The target is the sulfur carrier subunit of a bacterial molybdopterin synthase: MKIRIKAFASVRELCGFDEKELTVSEGITVRELLRQMKKNYRPLEELDGTLLFAVNEKYCAVDTPLADEDVLAIFPPVSGG

The starting binder is an antibody Fv: VH: QVQLLESGAVLARPGTSVKISCKASGFNIKYQMIHWVKQRPGQGLEWIGGNYFYYGLAMYDPKFQGRVTITADTSTSTVFMELSSLRSEDTAVYYCAREEIGNLLYWGQGTLVTVSS VL: DIQMTQSPSSLSASVGDRVTITCKASQDVDNFLSWYQQKPEKAPKSLIYYAKVLADGVPSRFSGSGSGTDYTLTISSLQPEDFATYYCLQTEDDLYTFGGGTKVEIK

Backbone model:
Amino acid sequence: MKIRIKAFASVRELCGFDEKELTVSEGITVRELLRQMKKNYRPLEELDGTLLFAVNEKYCAVDTPLADEDVLAIFPPVSGG
Amino acid sequence: QVQLLESGAVLARPGTSVKISCKASGFNIKYQMIHWVKQRPGQGLEWIGGNYFYYGLAMYDPKFQGRVTITADTSTSTVFMELSSLRSEDTAVYYCAREEIGNLLYWGQGTLVTVSS
Amino acid sequence: DIQMTQSPSSLSASVGDRVTITCKASQDVDNFLSWYQQKPEKAPKSLIYYAKVLADGVPSRFSGSGSGTDYTLTISSLQPEDFATYYCLQTEDDLYTFGGGTKVEIK
């Protein structure tokens, strides 16, 4: 299946993209996708445990399964929050 | 559109060096892992090495360690592979490839390097 | 250094046959195993990555399976255009290793 990933704020700077499309396993969770991505985007490890996720503009947990054509947004926690 | 365009065929003598290029379009090479793959005539694929230029992380197969260097010029979007102390077994086609999460998804067309006396 | 043993080195089959190709790793590669198709005088083409995810535009007759150290590429019904050499690649380690290749010939 295909998904789109959007990287925001410091995540965008660390990964070097603002948006990209990936082909992934059917029903992959956010957690598993991140584990695979860290192979090429090692700075995500520096933010490990602090990243926030949204699927189709709704905040989600890492165990959330993705569906075809989903848009996954990745961003750091809000400052002062 | 992602494309990798390699430099033209090279004829070189033993003991010299060759530097071949891979011009990238459609992405920023600074933030990508670019690999080089060797294929001798009639033989299989052999991974030479890769470089994740943003982090300065270059990895080379031990068979090539000390003879190969993978570099980039981000201003021209060009990746280079330099191979020194050439020998006859270095006669091969050399491919550049861009990795996406364990997948060598985009490949150059290959550069033939011929090493002969 | 992870070693990849790919078998068979060559095979002959008829159009419509089911073909299987195996790769065995010397240690667990955690599904970081990809498959490539190469036709003569052409660059390799990605078929499958992460053991079983089909790359874009790859026909559904291609499938990948396995885990740990043992992985399989299957072509469910061989077509004339599938005459090629197939390679696996492990990318779990920082030092990547190709399998030796499998040449598929059509009878």
């Amino acid at each position: 299946m295909k998904i789109r990933i959007k990287a925001f704020a410091s995540v965008r700077e660390l990964c070097g993209f603002d948006e990209k499309e990936l082909t992934v396993s059917e029903g992959i969770t956010v957690r598993e996708l991140l584990r695979q991505m860290k192979k090429n985007y090692r700075p995500l490890e520096e933010l490990d445990g602090t990243l926030l996720f949204a699927v189709n503009e709704k905040y989600c947990a890492v165990d959330t399964p993705l569906a075809d054509e989903d848009v996954l947004a990745i961003f750091p926690p809000v400052s002062g929050g | 559109q992602v494309q990798l365009l390699e430099s033209g065929a090279v004829l070189a003598r033993p003991g010299t060096s060759v530097k071949i290029s891979c011009k990238a379009s459609g992405f920023n090479i600074k933030y990508q892992m670019i690999h080089w793959v060797k294929q001798r005539p009639g033989q299989g694929l052999e991974w030479i090495g890769g470089n994740y230029f943003y982090y300065g992380l270059a990895m080379y197969d031990p068979k090539f360690q000390g003879r190969v260097t993978i570099t980039a010029d981000t201003s021209t979007s060009t990746v280079f592979m330099e191979l020194s102390s050439l020998r006859s077994e270095d006669t091969a086609v050399y491919y550049c490839a861009r990795e996406e999460i364990g997948n060598l998804l985009y490949w150059g067309q290959g550069t033939l390097v011929t090493v002969s006396s | 250094d992870i070693q990849m043993t790919q078998s068979p080195s060559s095979l002959s089959a008829s159009v419509g046959d089911r073909v299987t190709i195996t790769c065995k790793a010397s240690q667990d590669v955690d599904n970081f195993l990809s498959w490539y198709q190469q036709k003569p005088e052409k660059a390799p083409k990605s078929l499958i990555y992460y053991a079983k995810v089909l790359a874009d535009g790859v026909p559904s007759r291609f499938s990948g399976s396995g885990s740990g150290t043992d992985y399989t590429l299957t072509i469910s019904s061989l077509q004339p255009e599938d005459f090629a050499t197939y390679y696996c690649l492990q990318t779990e380690d920082d030092l990547y290793t190709f399998g030796g290749g499998t040449k598929v010939e059509i009878k």

The site combines a helical face, from Glu32 to Pro43, with a strand carrying Lys20, Leu22 and Thr23 and a patch around Leu14. Numbering is sequential along each chain; binder residues are marked VH or VL, and unmarked residues belong to the target. All structures and effects described here are model predictions, unverified by experiment.

Round 1 pairs VH Gln32Glu with VH Ile101Leu, and predicted binding improves over the starting design. In CDR-H1, a glutamine that only grazes Tyr41 becomes a glutamate that takes over the Lys20 salt bridge from VH Glu100. In CDR-H3, leucine loses contact with Gln36 but keeps the hydrophobic packing on Leu22 and Met37. Either swap could be responsible, and both enter the current lead.

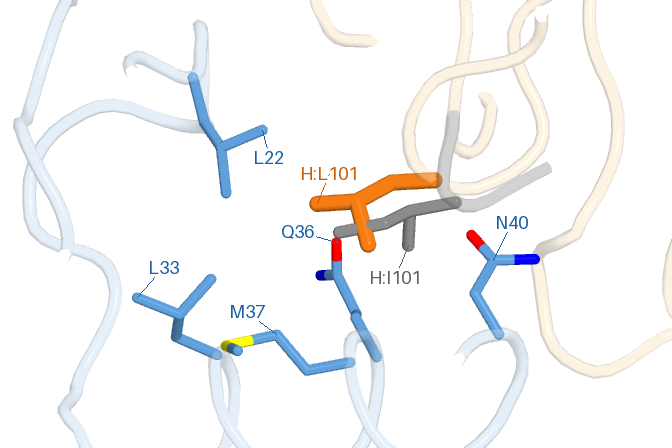
VH Ile101Leu near Leu22, Gln36 and Met37, with the old side chain gray, the new one orange and target residues blue. Throughout, dashed lines are the polar contacts of just the one model drawn; the text counts only contacts that most of the models share.

In round 2, VH Leu101Lys with VL Tyr50Ser appears highly unfavorable to predicted binding. No reliable pose emerges. Lysine would put a charge against nonpolar Leu22 and Met37, while serine is probably too short to replace the CDR-L2 tyrosine's hydrogen bonds to Glu32 and Arg35. The lead is unchanged.

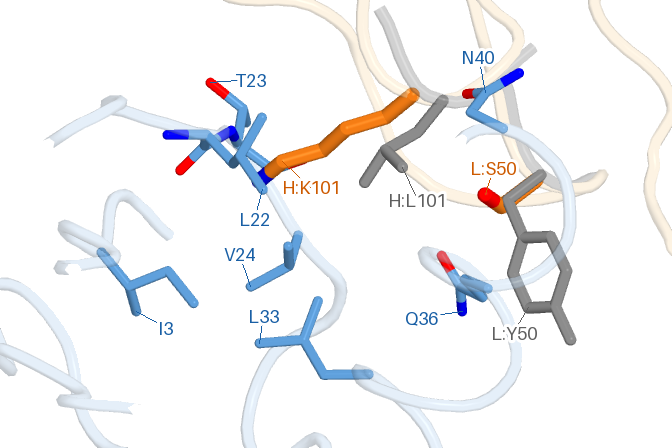
VH Leu101Lys and VL Tyr50Ser, laid onto the lead's pose near Leu22, Leu33 and Gln36.

The round 3 variant, VH Tyr54Phe with VH Tyr55Lys, is predicted to bind about as well as the lead. These CDR-H2 tyrosines lose their hydrogen bonds to the backbone of Glu13 and Leu14, but phenylalanine packs on Leu14 and lysine still lies against Pro43. The two hydroxyls therefore seem dispensable here. Neither swap is kept.

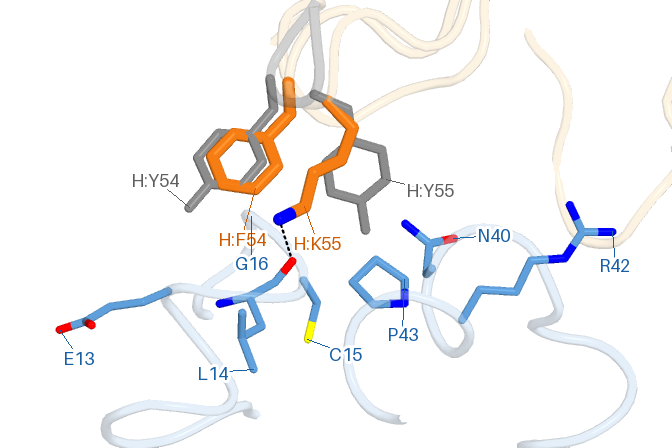
VH Tyr54Phe and VH Tyr55Lys near Glu13, Leu14 and Pro43.

With VH Tyr54Arg and VL Thr91Gln in round 4, the modelled complex seems far more loosely bound. The tyrosine rests on Glu13 and Gly16, and the CDR-L3 threonine only brushes Lys39. The variant has no dependable pose, so contacts cannot explain the loss. Both swaps are dropped.

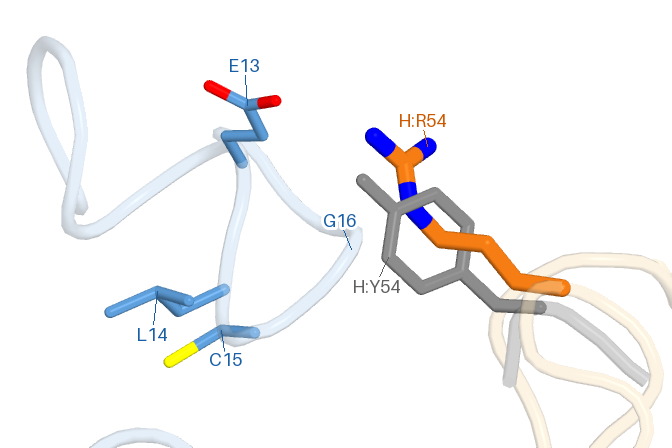
VH Tyr54Arg, laid onto the lead's pose beside Glu13 through Gly16.

For VH Tyr54Trp with VL Asp30Ser in round 5, the prediction is that binding deteriorates. Tryptophan preserves the Glu13 backbone hydrogen bond and the Gly16 contact, whereas serine in CDR-L1 gives up a salt bridge to Arg35. Losing that contact without a replacement may be the cost. The lead stands.

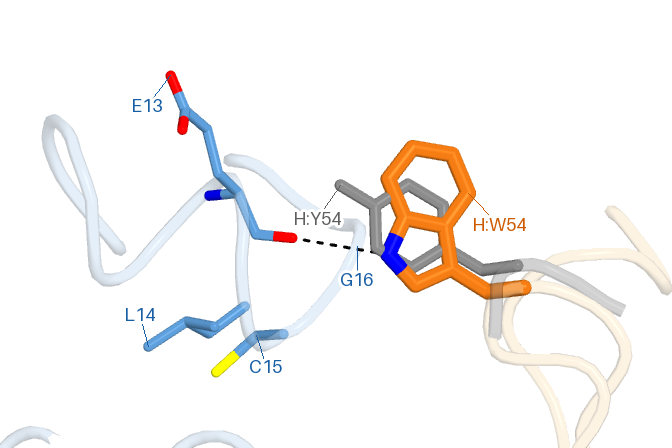
VH Tyr54Trp beside Glu13 and Gly16.

Round 6 introduces VH Tyr55Asp and VL Asp56Gly, and predicted binding falls below that of the lead. The short aspartate leaves Leu14 and Pro43 and scarcely reaches Arg42, while glycine removes a salt bridge to Lys2. Either loss could matter, and neither swap is retained.

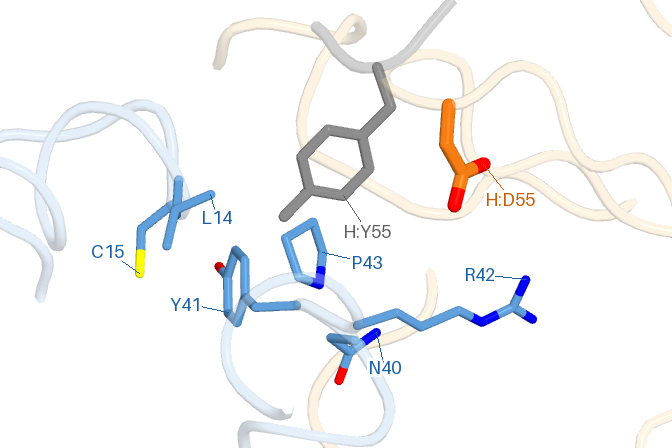
VH Tyr55Asp near Leu14, Arg42 and Pro43.

In round 7, VH Glu99Met with VL Ala51Thr appears favorable to predicted binding. The CDR-H3 glutamate hydrogen-bonds to Asn40; methionine does so through its backbone and also packs on Lys39, whose long aliphatic stem plausibly suits it. VL position 51 makes no stable contact either way. The pose shifts, with VH Glu32 trading Lys20 for Asn40, so the gain may not be local. This variant becomes the current lead.

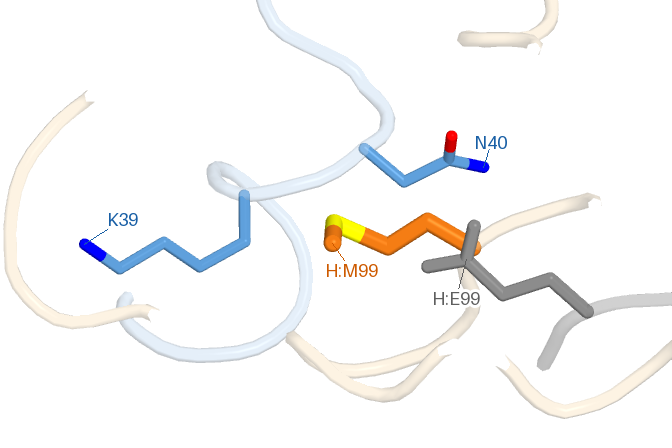
VH Glu99Met beside Lys39 and Asn40.

The round 8 variant, VH Tyr54Ala with VL Val53Thr, is predicted to bind much better. Alanine abandons the packing on Leu14. In CDR-L2, threonine keeps valine's packing on Thr23 and Val24 and adds hydrogen bonds to the side chain and backbone of Ser25. VH Glu32 also regains Lys20 and engages Tyr41. The new polar contacts or the removal of a bulky ring could explain the gain. Both swaps join the lead.

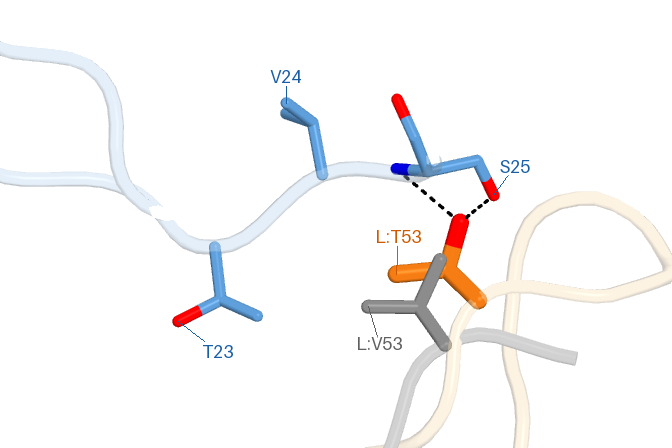
VL Val53Thr against Thr23, Val24 and Ser25.

With VH Met99Glu and VL Glu92Asp in round 9, the modelled complex seems much more loosely bound. Glutamate bonds to Asn40 through its backbone but loses methionine's packing on Lys39 and Asn40, and the CDR-L3 aspartate loses a backbone hydrogen bond to Lys39. As in round 7, the methionine variant fares better, though a second swap again clouds the comparison. The lead is unchanged.

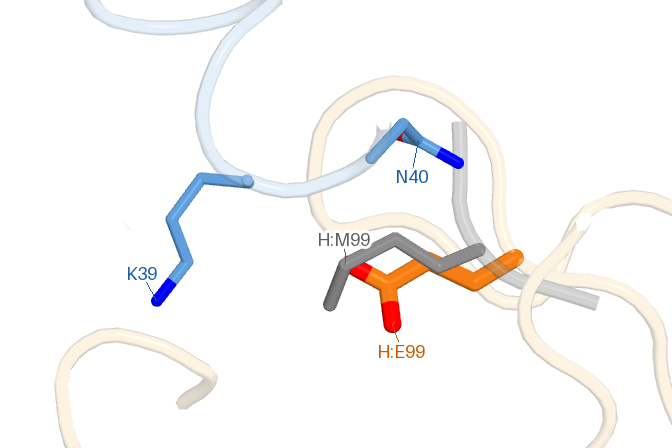
VH Met99Glu beside Lys39 and Asn40.

For VH Tyr55Lys with VL Phe32Asn in round 10, predicted binding deteriorates sharply. Lysine leaves Leu14 but keeps Pro43 and gains a salt bridge to Glu46. Asparagine barely reaches the surface of Arg35, Gln36 and Lys39 that the CDR-L1 phenylalanine covers. Since the same lysine was tolerated in round 3, albeit in an earlier lead, the missing ring is the likelier cause. Both swaps are discarded.

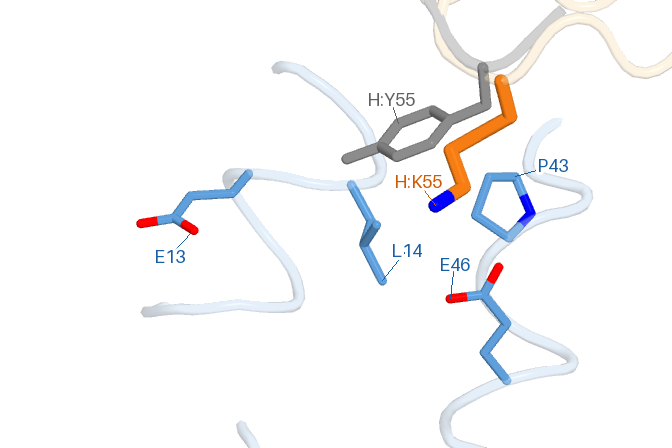
VH Tyr55Lys near Leu14, Pro43 and Glu46.

Round 11 combines VL Phe32Lys and VL Leu54His, and predicted binding drops far below that of the lead. No trustworthy pose is found. Lysine would replace the ring with a positive charge beside Arg35 and Lys39, suggesting repulsion, whereas the leucine has only marginal contact with Thr23 to lose. The lead stands.

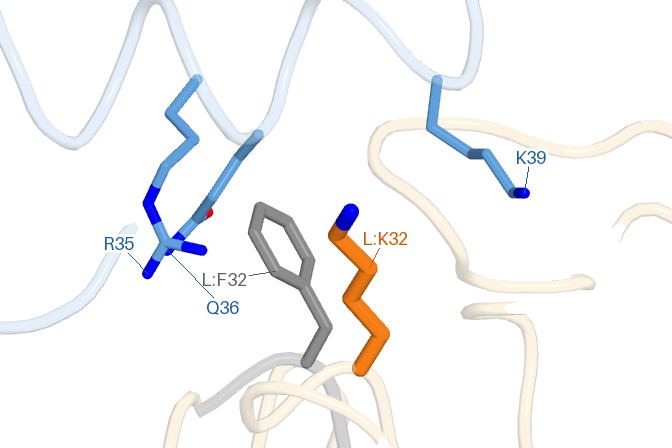
VL Phe32Lys near Arg35, Gln36 and Lys39.

In round 12, VH Glu32Ile with VL Tyr49Ser appears strongly unfavorable to predicted binding. Isoleucine still packs on Tyr41 but cannot form glutamate's polar links to Lys20, Asn40 and Tyr41. Serine, at a framework position, loses the hydrogen bond to the Thr23 backbone. Polar anchors thus disappear on both chains, and neither swap is kept.

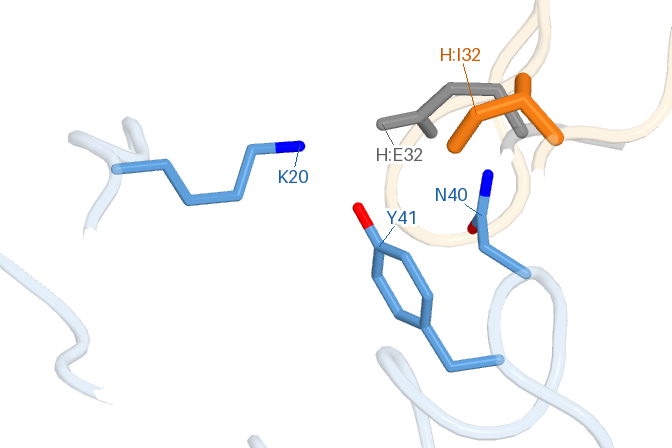
VH Glu32Ile near Lys20, Asn40 and Tyr41.

The round 13 variant, VH Tyr52Met with VL Phe32Gln, is predicted to bind much worse. The CDR-H2 tyrosine bonds to the Leu14 backbone and packs on Asn40, Tyr41 and Pro43; methionine retains only Pro43. Glutamine reaches Arg35 and Lys39 but not Gln36. Flexible chains seem poor substitutes for these broad rings, although the two effects cannot be separated. The lead is retained.

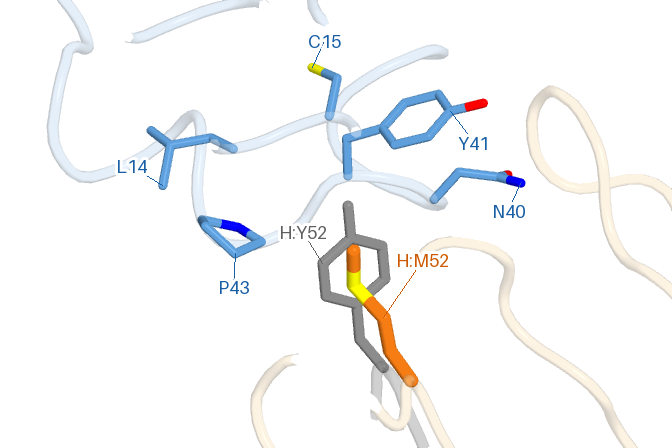
VH Tyr52Met near Leu14, Asn40, Tyr41 and Pro43.

With VH Tyr31Phe and VL Asp30Trp in round 14, the modelled complex seems about as tightly bound. Phenylalanine keeps Cys15 and Gly16 and adds Leu14. Tryptophan exchanges the Arg35 salt bridge for a hydrogen bond through its own backbone, while VL Glu92 gains a salt bridge to Lys39. Such compensation may explain the contrast with round 5. Neither swap is adopted.

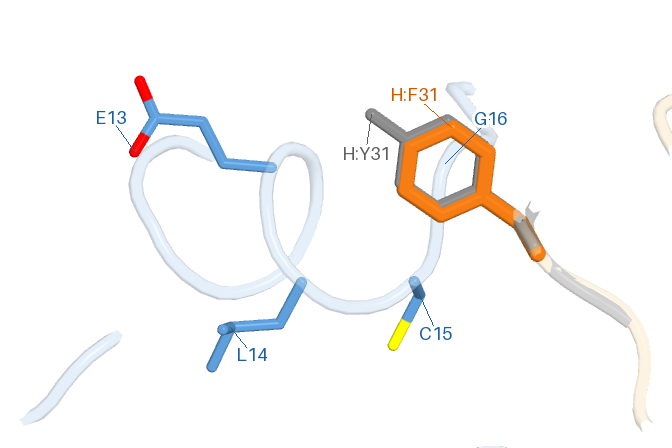
VH Tyr31Phe beside Leu14, Cys15 and Gly16.

For VH Glu32Tyr with VL Thr53Val in round 15, predicted binding holds steady. Tyrosine gives up Asn40 and Tyr41 but, unlike isoleucine, hydrogen-bonds to Lys20. Valine packs on Thr23 through Ser25 without threonine's hydrogen bonds. Neither those bonds nor the salt bridge seems essential, which cautions against crediting round 8 to threonine alone. The lead is unchanged.

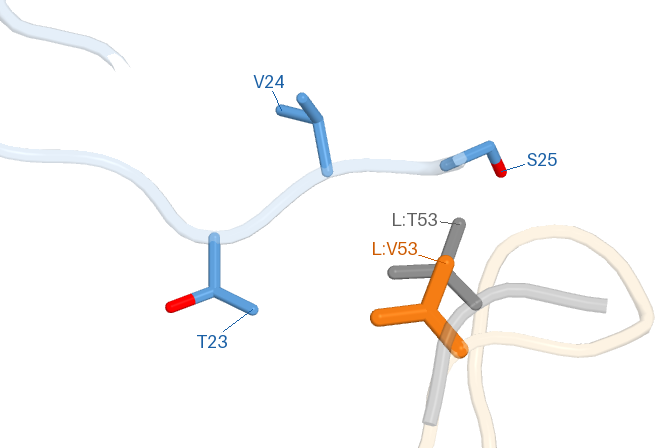
VL Thr53Val against Thr23, Val24 and Ser25.

The best design overall is the round 8 variant, predicted to bind far better than the start, with a confidently modelled interface. It carries VH Gln32Glu, VH Tyr54Ala, VH Glu99Met, VH Ile101Leu, VL Ala51Thr and VL Val53Thr.

Its sequence is: VH: QVQLLESGAVLARPGTSVKISCKASGFNIKYEMIHWVKQRPGQGLEWIGGNYFAYGLAMYDPKFQGRVTITADTSTSTVFMELSSLRSEDTAVYYCARMELGNLLYWGQGTLVTVSS VL: DIQMTQSPSSLSASVGDRVTITCKASQDVDNFLSWYQQKPEKAPKSLIYYTKTLADGVPSRFSGSGSGTDYTLTISSLQPEDFATYYCLQTEDDLYTFGGGTKVEIK

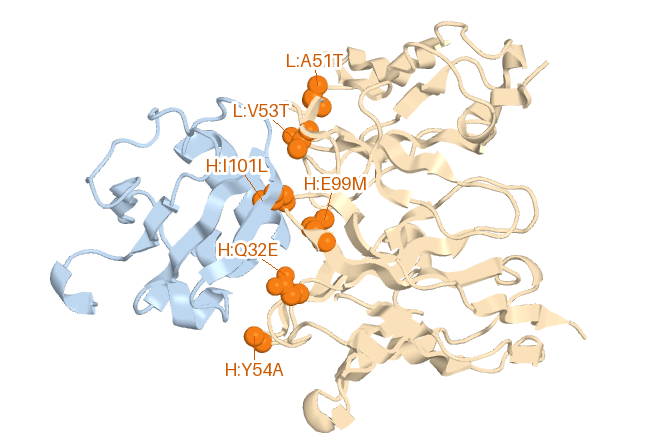
The final complex, with the target pale blue, the binder pale orange and side chains that differ from the start as orange spheres.

Although paired swaps leave individual contributions uncertain, the predictions favor a core of nonpolar and aromatic side chains: VH Leu101 on Leu22 and Met37, VH Met99 on Lys39 and Asn40, VL Phe32 across Arg35, Gln36 and Lys39, and VH Tyr52 over Asn40, Tyr41 and Pro43. Around this core, they favor a polar partner for Lys20 at VH position 32, tyrosines at VL positions 49 and 50, and aspartate at VL position 56 facing Lys2. Alanine suffices at VH position 54, and either threonine or valine fits VL position 53. They disfavor lysine at VH position 101, polar or charged replacements for VL Phe32, and short side chains that give up a contact to Arg35, Thr23 or Pro43 without making another.